The target is a winged helix-turn-helix transcriptional regulator from Candidatus Bathyarchaeota archaeon.

Target sequence: MKLNDEDLKFAQKLRTFNEPLTLDEISERIGRSKTEVEKRMSRLVKADVVKVFIRQNDKGKLVAKYVIL

Starting nanobody (VHH), numbered sequentially along the chain: QVQLQESGGGLVQPGGSLRLSCAASGSDISLSVLGWYRQAPGKQREPVAISLSPSNTRYAEPVKGRFTISRDNAQNKVYLQMNSLKPEDTAVYYCWLLPPGDTGESWGQGTQVTVSS

Co-folded model of the target and the binder:
């Protein structure tokens, strides 16, 4: 699967965070809608560029977190 | 809210095969962590197969080489192919999904798999 220029720009920003984040946290930091973040992240995960982890949030609830290593 | 509907369970002889299906609604599974858990009588629910992403899957040791998890993102379905079934695989099998965001994990109602001669 090939990533387009917008995917690569998104990945460059994601790489700067240096920690696994939820999609909501990524949306807030990048300043883009959750829908657009989901679309880009789906492509990056499918391309195996992004690692996915299961973590607990501060309420003890399971959430998926995303990071580029 | 994500809803999960399982099917494909039943009674099968040792050495047989079953394919479990799970239809998801309310969320696109393409970004979700998803999998299958099982619970035998008197035991805790345990993970069987977890797909962290389309290319990253993990299996419980007792089912490695016999069970395969797969996704159909177009139909929003998750599958568990179970081959070479053994009596110790008898359990209620639950579809499990962890969508992106803070909505939390979702569980199906479970489907009974009974492996008996």
């Amino acid at each position: 699967m090939k990533l387009n220029d917008e995917d690569l720009k998104f990945a460059q920003k994601l790489r700067t965070f240096n920690e696994p984040l939820t999609l909501d946290e990524i949306s807030e930091r990048i300043g883009r809608s959750k829908t657009e973040v989901e679309k880009r992240m789906s492509r990056l995960v499918k391309a195996d560029v992004v690692k996915v982890f299961i973590r607990q949030n501060d309420k003890g609830k399971l959430v998926a977190k995303y990071v580029i290593l | 809210q994500v809803q999960l509907q399982e099917s494909g369970g039943g009674l099968v002889q040792p050495g047989g095969s079953l394919r479990l299906s799970c239809a998801a609604s309310g969320s696109d599974i393409s970004l979700s962590v998803l999998g299958w858990y099982r619970q035998a009588p008197g035991k805790q629910r345990e993970p069987v197969a977890i797909s962290l992403s389309p290319s990253n899957t993990r299996y419980a040791e007792p089912v490695k080489g016999r069970f395969t998890i797969s996704r159909d993102n177009a139909q929003n379905k998750v599958y568990l192919q179970m081959n070479s079934l053994k009596p110790e695989d008898t359990a209620v099998y639950y579809c499990w999904l962890l969508p992106p965001g803070d909505t939390g994990e979702s569980w199906g109602q479970g489907t009974q798999v009974t492996v008996s001669s």

All structures and binding effects described here are computed estimates and would need to be confirmed by experiment.

## Mutant 1: S30I

With S30I, the binder is predicted to bind the target much more tightly. In CDR1, Ser30 hydrogen-bonds to target Ser42, whereas Ile30 packs against both Ser42 and Lys46 of the same helix. Elsewhere, binder Pro54 gains contact with target Val45, and binder Thr103 loses a backbone hydrogen bond to target Lys61. Covering the helix with a nonpolar side chain is probably worth more than one small polar contact. S30I is carried forward.

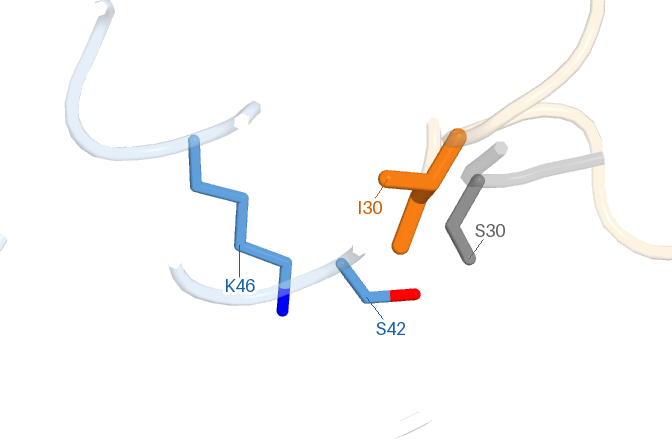
S30I is shown beside target Ser42 and Lys46, with the old side chain in gray, the new one in orange and target residues in blue. Here and below, any dashes link polar atoms that lie close in one sampled model; the discussion ignores those that don't recur across predictions.

## Mutant 2: L31T and P100H

The predictions for L31T with P100H point to a large loss in affinity. In the best design so far, Leu31 lies against target Glu38, Met41, Ser42 and Val45, while Pro100 in CDR3 rests on target Leu23. The mutant cannot be placed reliably on the target. Making two nonpolar contact residues more polar plausibly undermines the interface, but their effects cannot be separated.

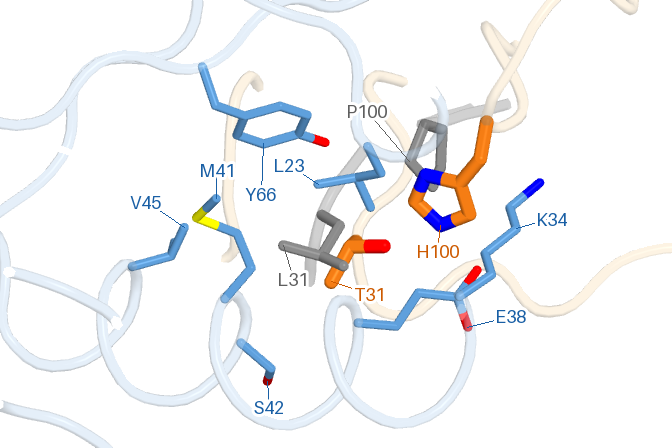
L31T and P100H are shown with target Leu23, Glu38, Met41, Ser42 and Val45.

## Mutant 3: G104D

As for G104D, the mutant is predicted to bind more loosely than the best design so far. Gly104 in CDR3 has no lasting contact with the target, and Asp104 adds a salt bridge to target Lys61. That contact does not explain the result; the new charge pair may fail to repay the loss of glycine's backbone freedom.

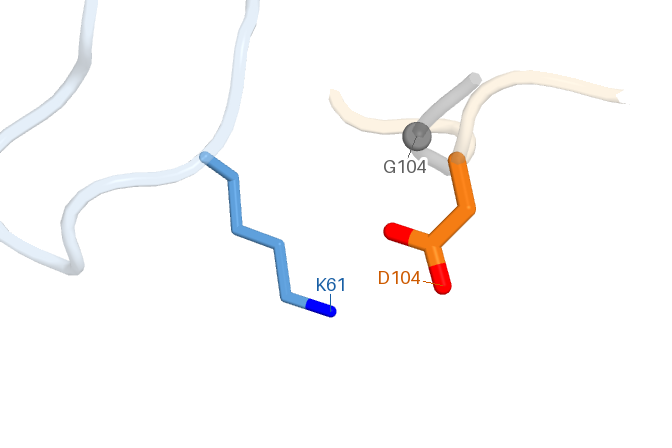
G104D is shown with target Lys61.

## Mutant 4: L31A and G101L

Combining L31A and G101L gives a large predicted affinity loss. Binder Ala31 keeps the backbone hydrogen bond to target Tyr66 and the contact with Ser42, but no longer reaches Glu38, Met41 or Val45. In CDR3, Gly101 only grazes target Val63, whereas Leu101 packs against target Lys34 and Glu38. Binder Pro100 also gains contacts with target Glu38 and Tyr66, and binder Asp102 a backbone hydrogen bond to target Asp24. Shortening Leu31 probably outweighs these additions, although neither change is tested alone.

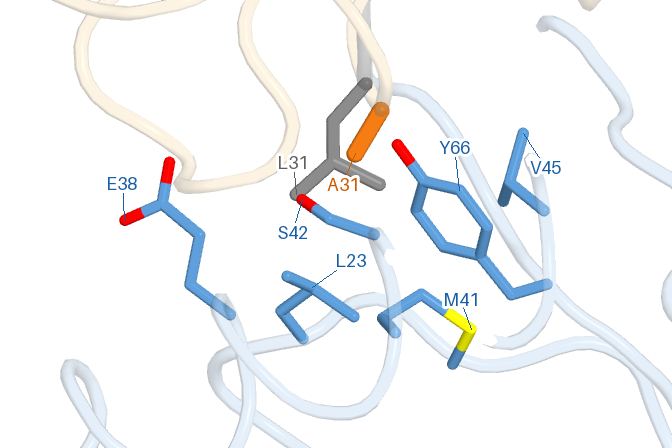
L31A is shown with target Glu38, Met41, Ser42, Val45 and Tyr66.

## Mutant 5: I30S and D102S

Modelled binding strength with I30S and D102S is much lower than for the best design so far. Binder Ser30 returns to hydrogen-bonding with target Ser42, giving up the isoleucine packing, and binder Pro54 loses target Val45. In CDR3, Ser102 removes a negative charge close to target Asp24 and forms hydrogen bonds with that residue. This exchange looks chemically favorable, so undoing the gain of mutant 1 is the likelier cause.

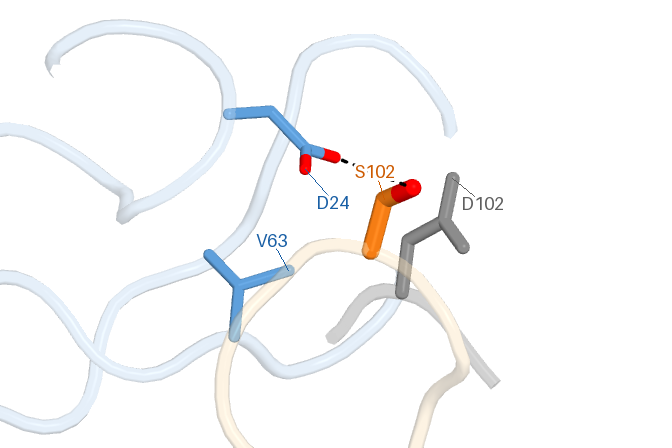
D102S is shown with target Asp24 and Val63.

## Mutant 6: P99M

With P99M, the binder is expected to bind much less tightly. Neither proline nor methionine at this CDR3 position contacts the target steadily. Binder Ile30 gains packing against target Val45, and binder Glu105 against target Leu62, so the contacts do not account for the loss. A long side chain may be hard to accommodate within the loop.

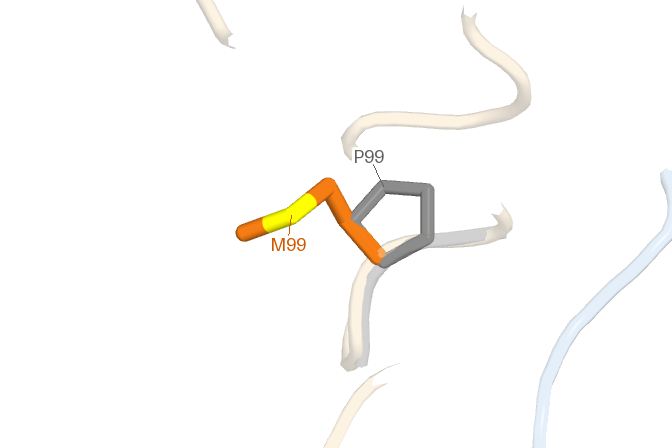
P99M is shown, with no target residue close enough to be drawn.

## Mutant 7: L31I and V33I

The computed result for L31I with V33I suggests a loss in affinity. Binder Ile31 retains target Met41, Ser42 and the backbone hydrogen bond to Tyr66, but trades packing against Glu38 and Val45 for packing against Tyr66. Also in CDR1, Ile33 keeps the valine's contact with target Ile54 and adds Val52 and Ala64. Binder Pro54 loses target Val45. Poorer coverage of the helix may outweigh the added strand contacts, though the two changes are confounded.

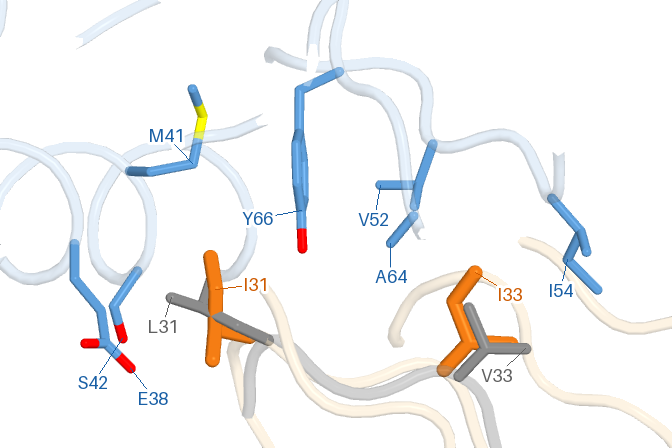
L31I and V33I are shown with target Met41, Ser42, Val52, Ile54, Ala64 and Tyr66.

## Mutant 8: L31Y

In the case of L31Y, predicted binding is much looser. Binder Leu31 fits against target Glu38, Met41, Ser42 and Val45, but with tyrosine no dependable binding arrangement emerges. The rigid, hydroxyl-bearing ring is probably too large for this stretch of helix.

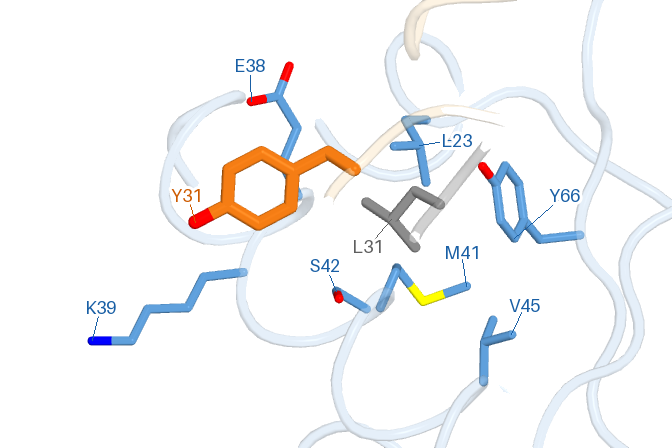
L31Y is shown with target Glu38, Met41, Ser42, Val45 and Tyr66.

## Mutant 9: P99G

The P99G change yields a predicted affinity gain. Binder Pro99 has no persistent target contact, and Gly99 only brushes target Ala64, while binder Glu105 gains packing against target Leu62. That last contact also appears with P99M, so it cannot be the whole explanation. Glycine may let CDR3 settle in a way that neither proline nor methionine allows. P99G joins S30I in the best design so far.

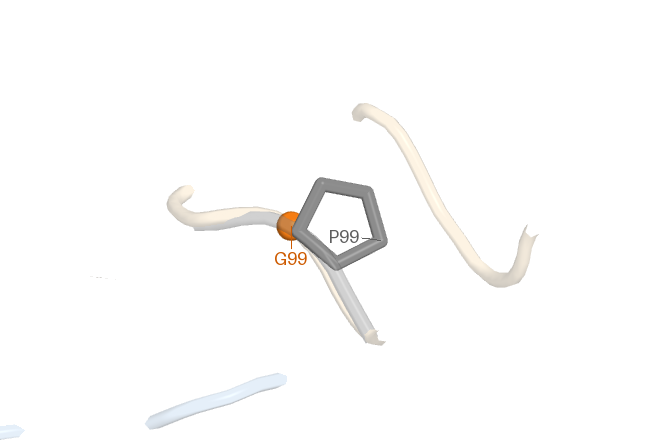
P99G is shown, with no target residue within drawing distance.

## Mutant 10: L31I

Predicted binding strength for L31I alone is lower than for the best design so far. Binder Ile31 preserves the contacts with target Glu38, Met41 and Ser42 and the backbone hydrogen bond to Tyr66, but packs against Tyr66 in place of Val45. Leucine and isoleucine are equal in size, so shape probably matters here: branching next to the backbone seems to suit the site less well.

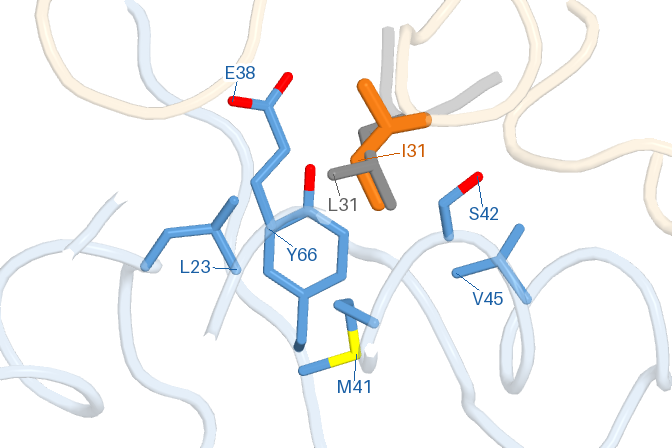
L31I is shown with target Glu38, Met41, Ser42, Val45 and Tyr66.

## Mutant 11: G101A and D102N

With G101A and D102N, the modelled binder appears to bind less tightly. Binder Gly101 lightly touches target Asp24 and Val63, and Ala101 holds neither contact. Binder Asn102 removes the like charge near target Asp24 but makes only marginal contact with it. Relieving that repulsion is apparently not enough in this pair, and the loss cannot be assigned to either change.

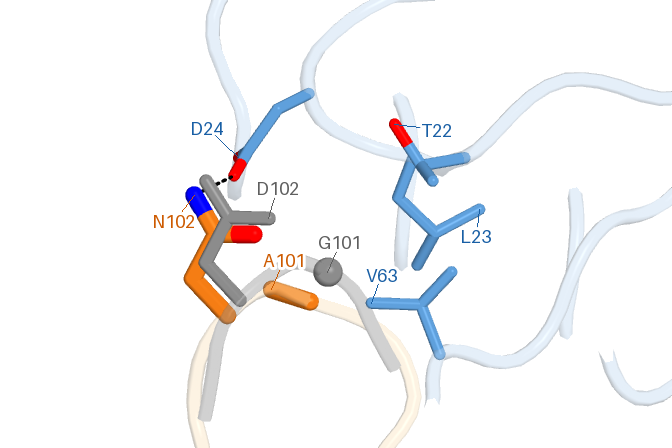
G101A and D102N are shown with target Thr22, Leu23, Asp24 and Val63.

## Mutant 12: V33M

The prediction for V33M indicates a large loss in affinity. Binder Val33 sits against Ile54 on a target strand, whereas the methionine mutant has no well-defined position on the target. Both residues are nonpolar, so the greater length or missing branch of methionine is the likely difficulty.

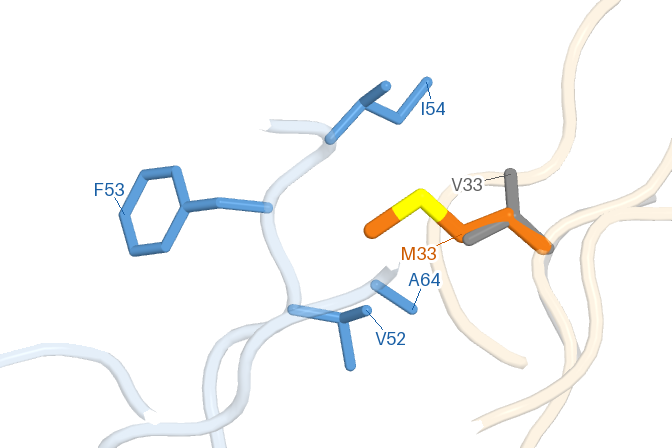
V33M, laid onto the earlier design's pose, is shown with target Val52, Phe53, Ile54 and Ala64.

## Mutant 13: L98S

As for L98S, the binder is predicted to hold the target far more loosely. Leu98 in CDR3 packs against target Ile54, Leu62, Val63 and Ala64, a nonpolar patch on the strands. With serine, the complex cannot be modelled with confidence. A small polar side chain could hardly cover this patch, which suggests that Leu98 is a main anchor.

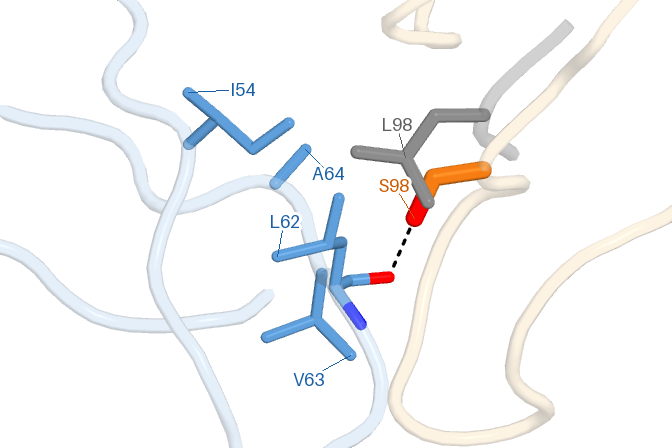
L98S is shown with target Ile54, Leu62, Val63 and Ala64.

## Mutant 14: P54S

The P54S change leaves predicted affinity about the same. In CDR2, Pro54 packs against target Val45, and Ser54 has no stable target contact. Binder Ile30 picks up target Val45, which may compensate, or the proline contact may simply be worth little. The change is not carried forward.

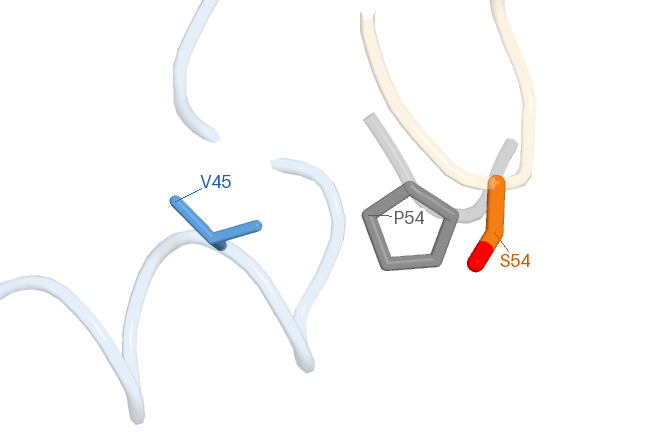
P54S is shown with target Val45.

## Mutant 15: P54L

Computed binding strength for P54L seems level with the best design so far. Binder Leu54 also gives up the proline's contact with target Val45, this time with no gain elsewhere. Since a small polar and a larger nonpolar replacement fare alike, the position probably contributes little. Pro54 is retained.

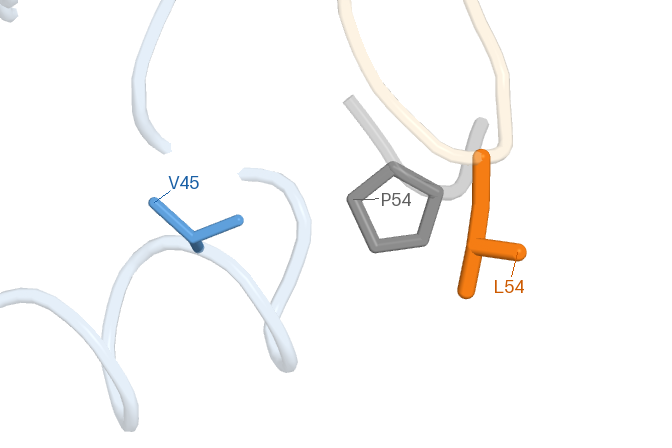
P54L is shown with target Val45.

## Mutant 16: V33L

With V33L, the binder is predicted to bind far less tightly. In place of the packing between binder Val33 and target Ile54, the model finds no reliable way to seat the binder. Leucine is only one carbon larger, and the equally large isoleucine stays in contact in mutant 7, so branching next to the backbone may matter here.

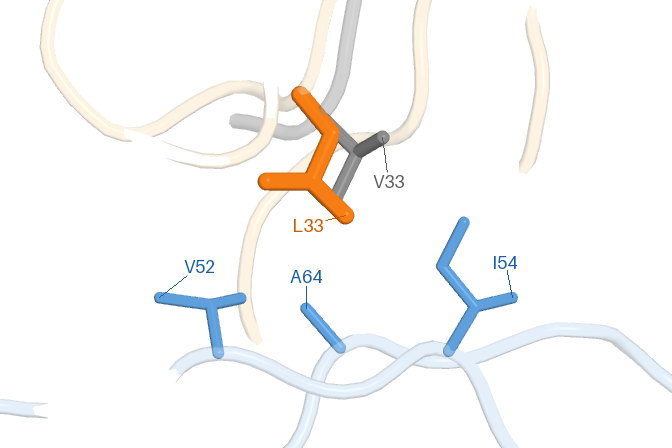
V33L is shown with target Val52, Ile54 and Ala64.

## Mutant 17: V33Y

The estimate for V33Y points to a large loss in affinity. Where binder Val33 contacts target Ile54, Tyr33 packs against target Leu8, Ala11 and Gln12, with the binder in a different pose. These new contacts probably reflect a ring that cannot fit the original interface, rather than a useful second site.

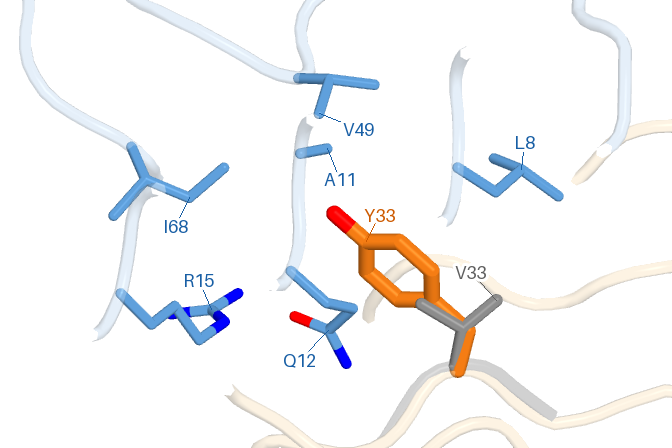
V33Y is shown with target Leu8, Ala11 and Gln12, with the old binder laid onto the new pose.

## Mutant 18: G99R and G101N

In the case of G99R with G101N, predicted binding is much looser. Binder Arg99, like the glycine, only skims target Ala64. Binder Asn101 replaces faint contacts with packing against target Asp24 and Lys34 and a hydrogen bond to the Asp24 backbone. These additions do not explain the loss. A long side chain at position 99 is a plausible cause, as with P99M, but it is not isolated here.

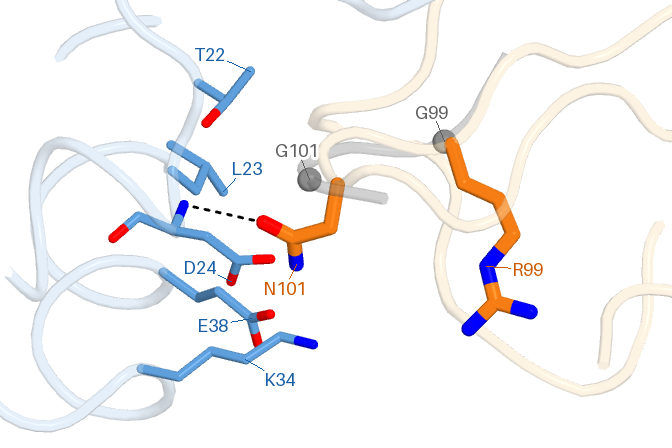
G99R and G101N are shown with target Leu23, Asp24, Lys34 and Glu38.

## Mutant 19: S53T and G101H

Combining S53T and G101H gives a predicted affinity gain. In CDR2, Ser53 makes only slight contact with target Val45 and Val52, whereas Thr53, with its extra methyl group, packs against Val52. Binder His101 replaces the glycine's glancing contacts with packing against target Leu23, Lys34 and Glu38 and hydrogen bonds to Asp24 and Glu38. Binder Ile30 also gains target Val45. Histidine plausibly suits this site by offering both a flat packing surface and ring nitrogens for the acidic neighbors. Neither change can be credited alone, and both are carried forward.

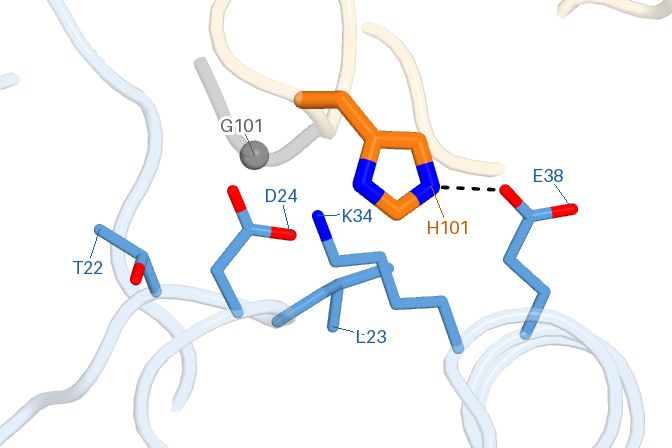
G101H is shown with target Leu23, Asp24, Lys34 and Glu38.

## The final design

The best design overall is mutant 19, which carries S30I, S53T, P99G and G101H. Its interface is modelled with confidence, and it is predicted to bind much more tightly than the starting nanobody.

Final sequence: QVQLQESGGGLVQPGGSLRLSCAASGSDIILSVLGWYRQAPGKQREPVAISLTPSNTRYAEPVKGRFTISRDNAQNKVYLQMNSLKPEDTAVYYCWLLGPHDTGESWGQGTQVTVSS

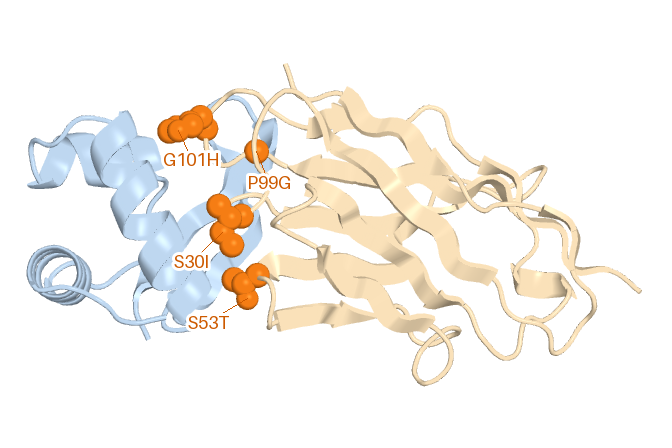
The whole final complex is shown with the target in pale blue, the binder in pale orange and the side chains that differ from the start as orange spheres.

## What this target wants from a binder

The predictions favor closely fitted nonpolar side chains on two target surfaces. On the helix from Glu38 to Lys46, they favor binder Ile30 over serine, and Leu31, whose backbone also bonds to target Tyr66. On the strands around target Ile54, they favor a compact Val33 and a hydrophobic Leu98 in the binder. CDR2 borders these contacts: binder Leu52 and Thr53 pack against target Ile54 and Val52, respectively, and binder Ser55 hydrogen-bonds to target Asp48. Binder position 54 tolerates both replacements tried.

In CDR3, the predictions favor Gly99 and, together with Thr53 in CDR2, a His101 that both packs and hydrogen-bonds near target Asp24 and Glu38. The final design also places binder Pro100 against target Leu23 and binder Glu105 against target Leu62, while binder Asp102 hydrogen-bonds to target Asn57.

For the binder, the predictions argue against reshaping Leu31, placing methionine, leucine or tyrosine at position 33, making position 98 small and polar, or putting a long side chain at position 99. An added polar contact is not sufficient by itself: Asp104 forms a salt bridge and still lowers predicted affinity.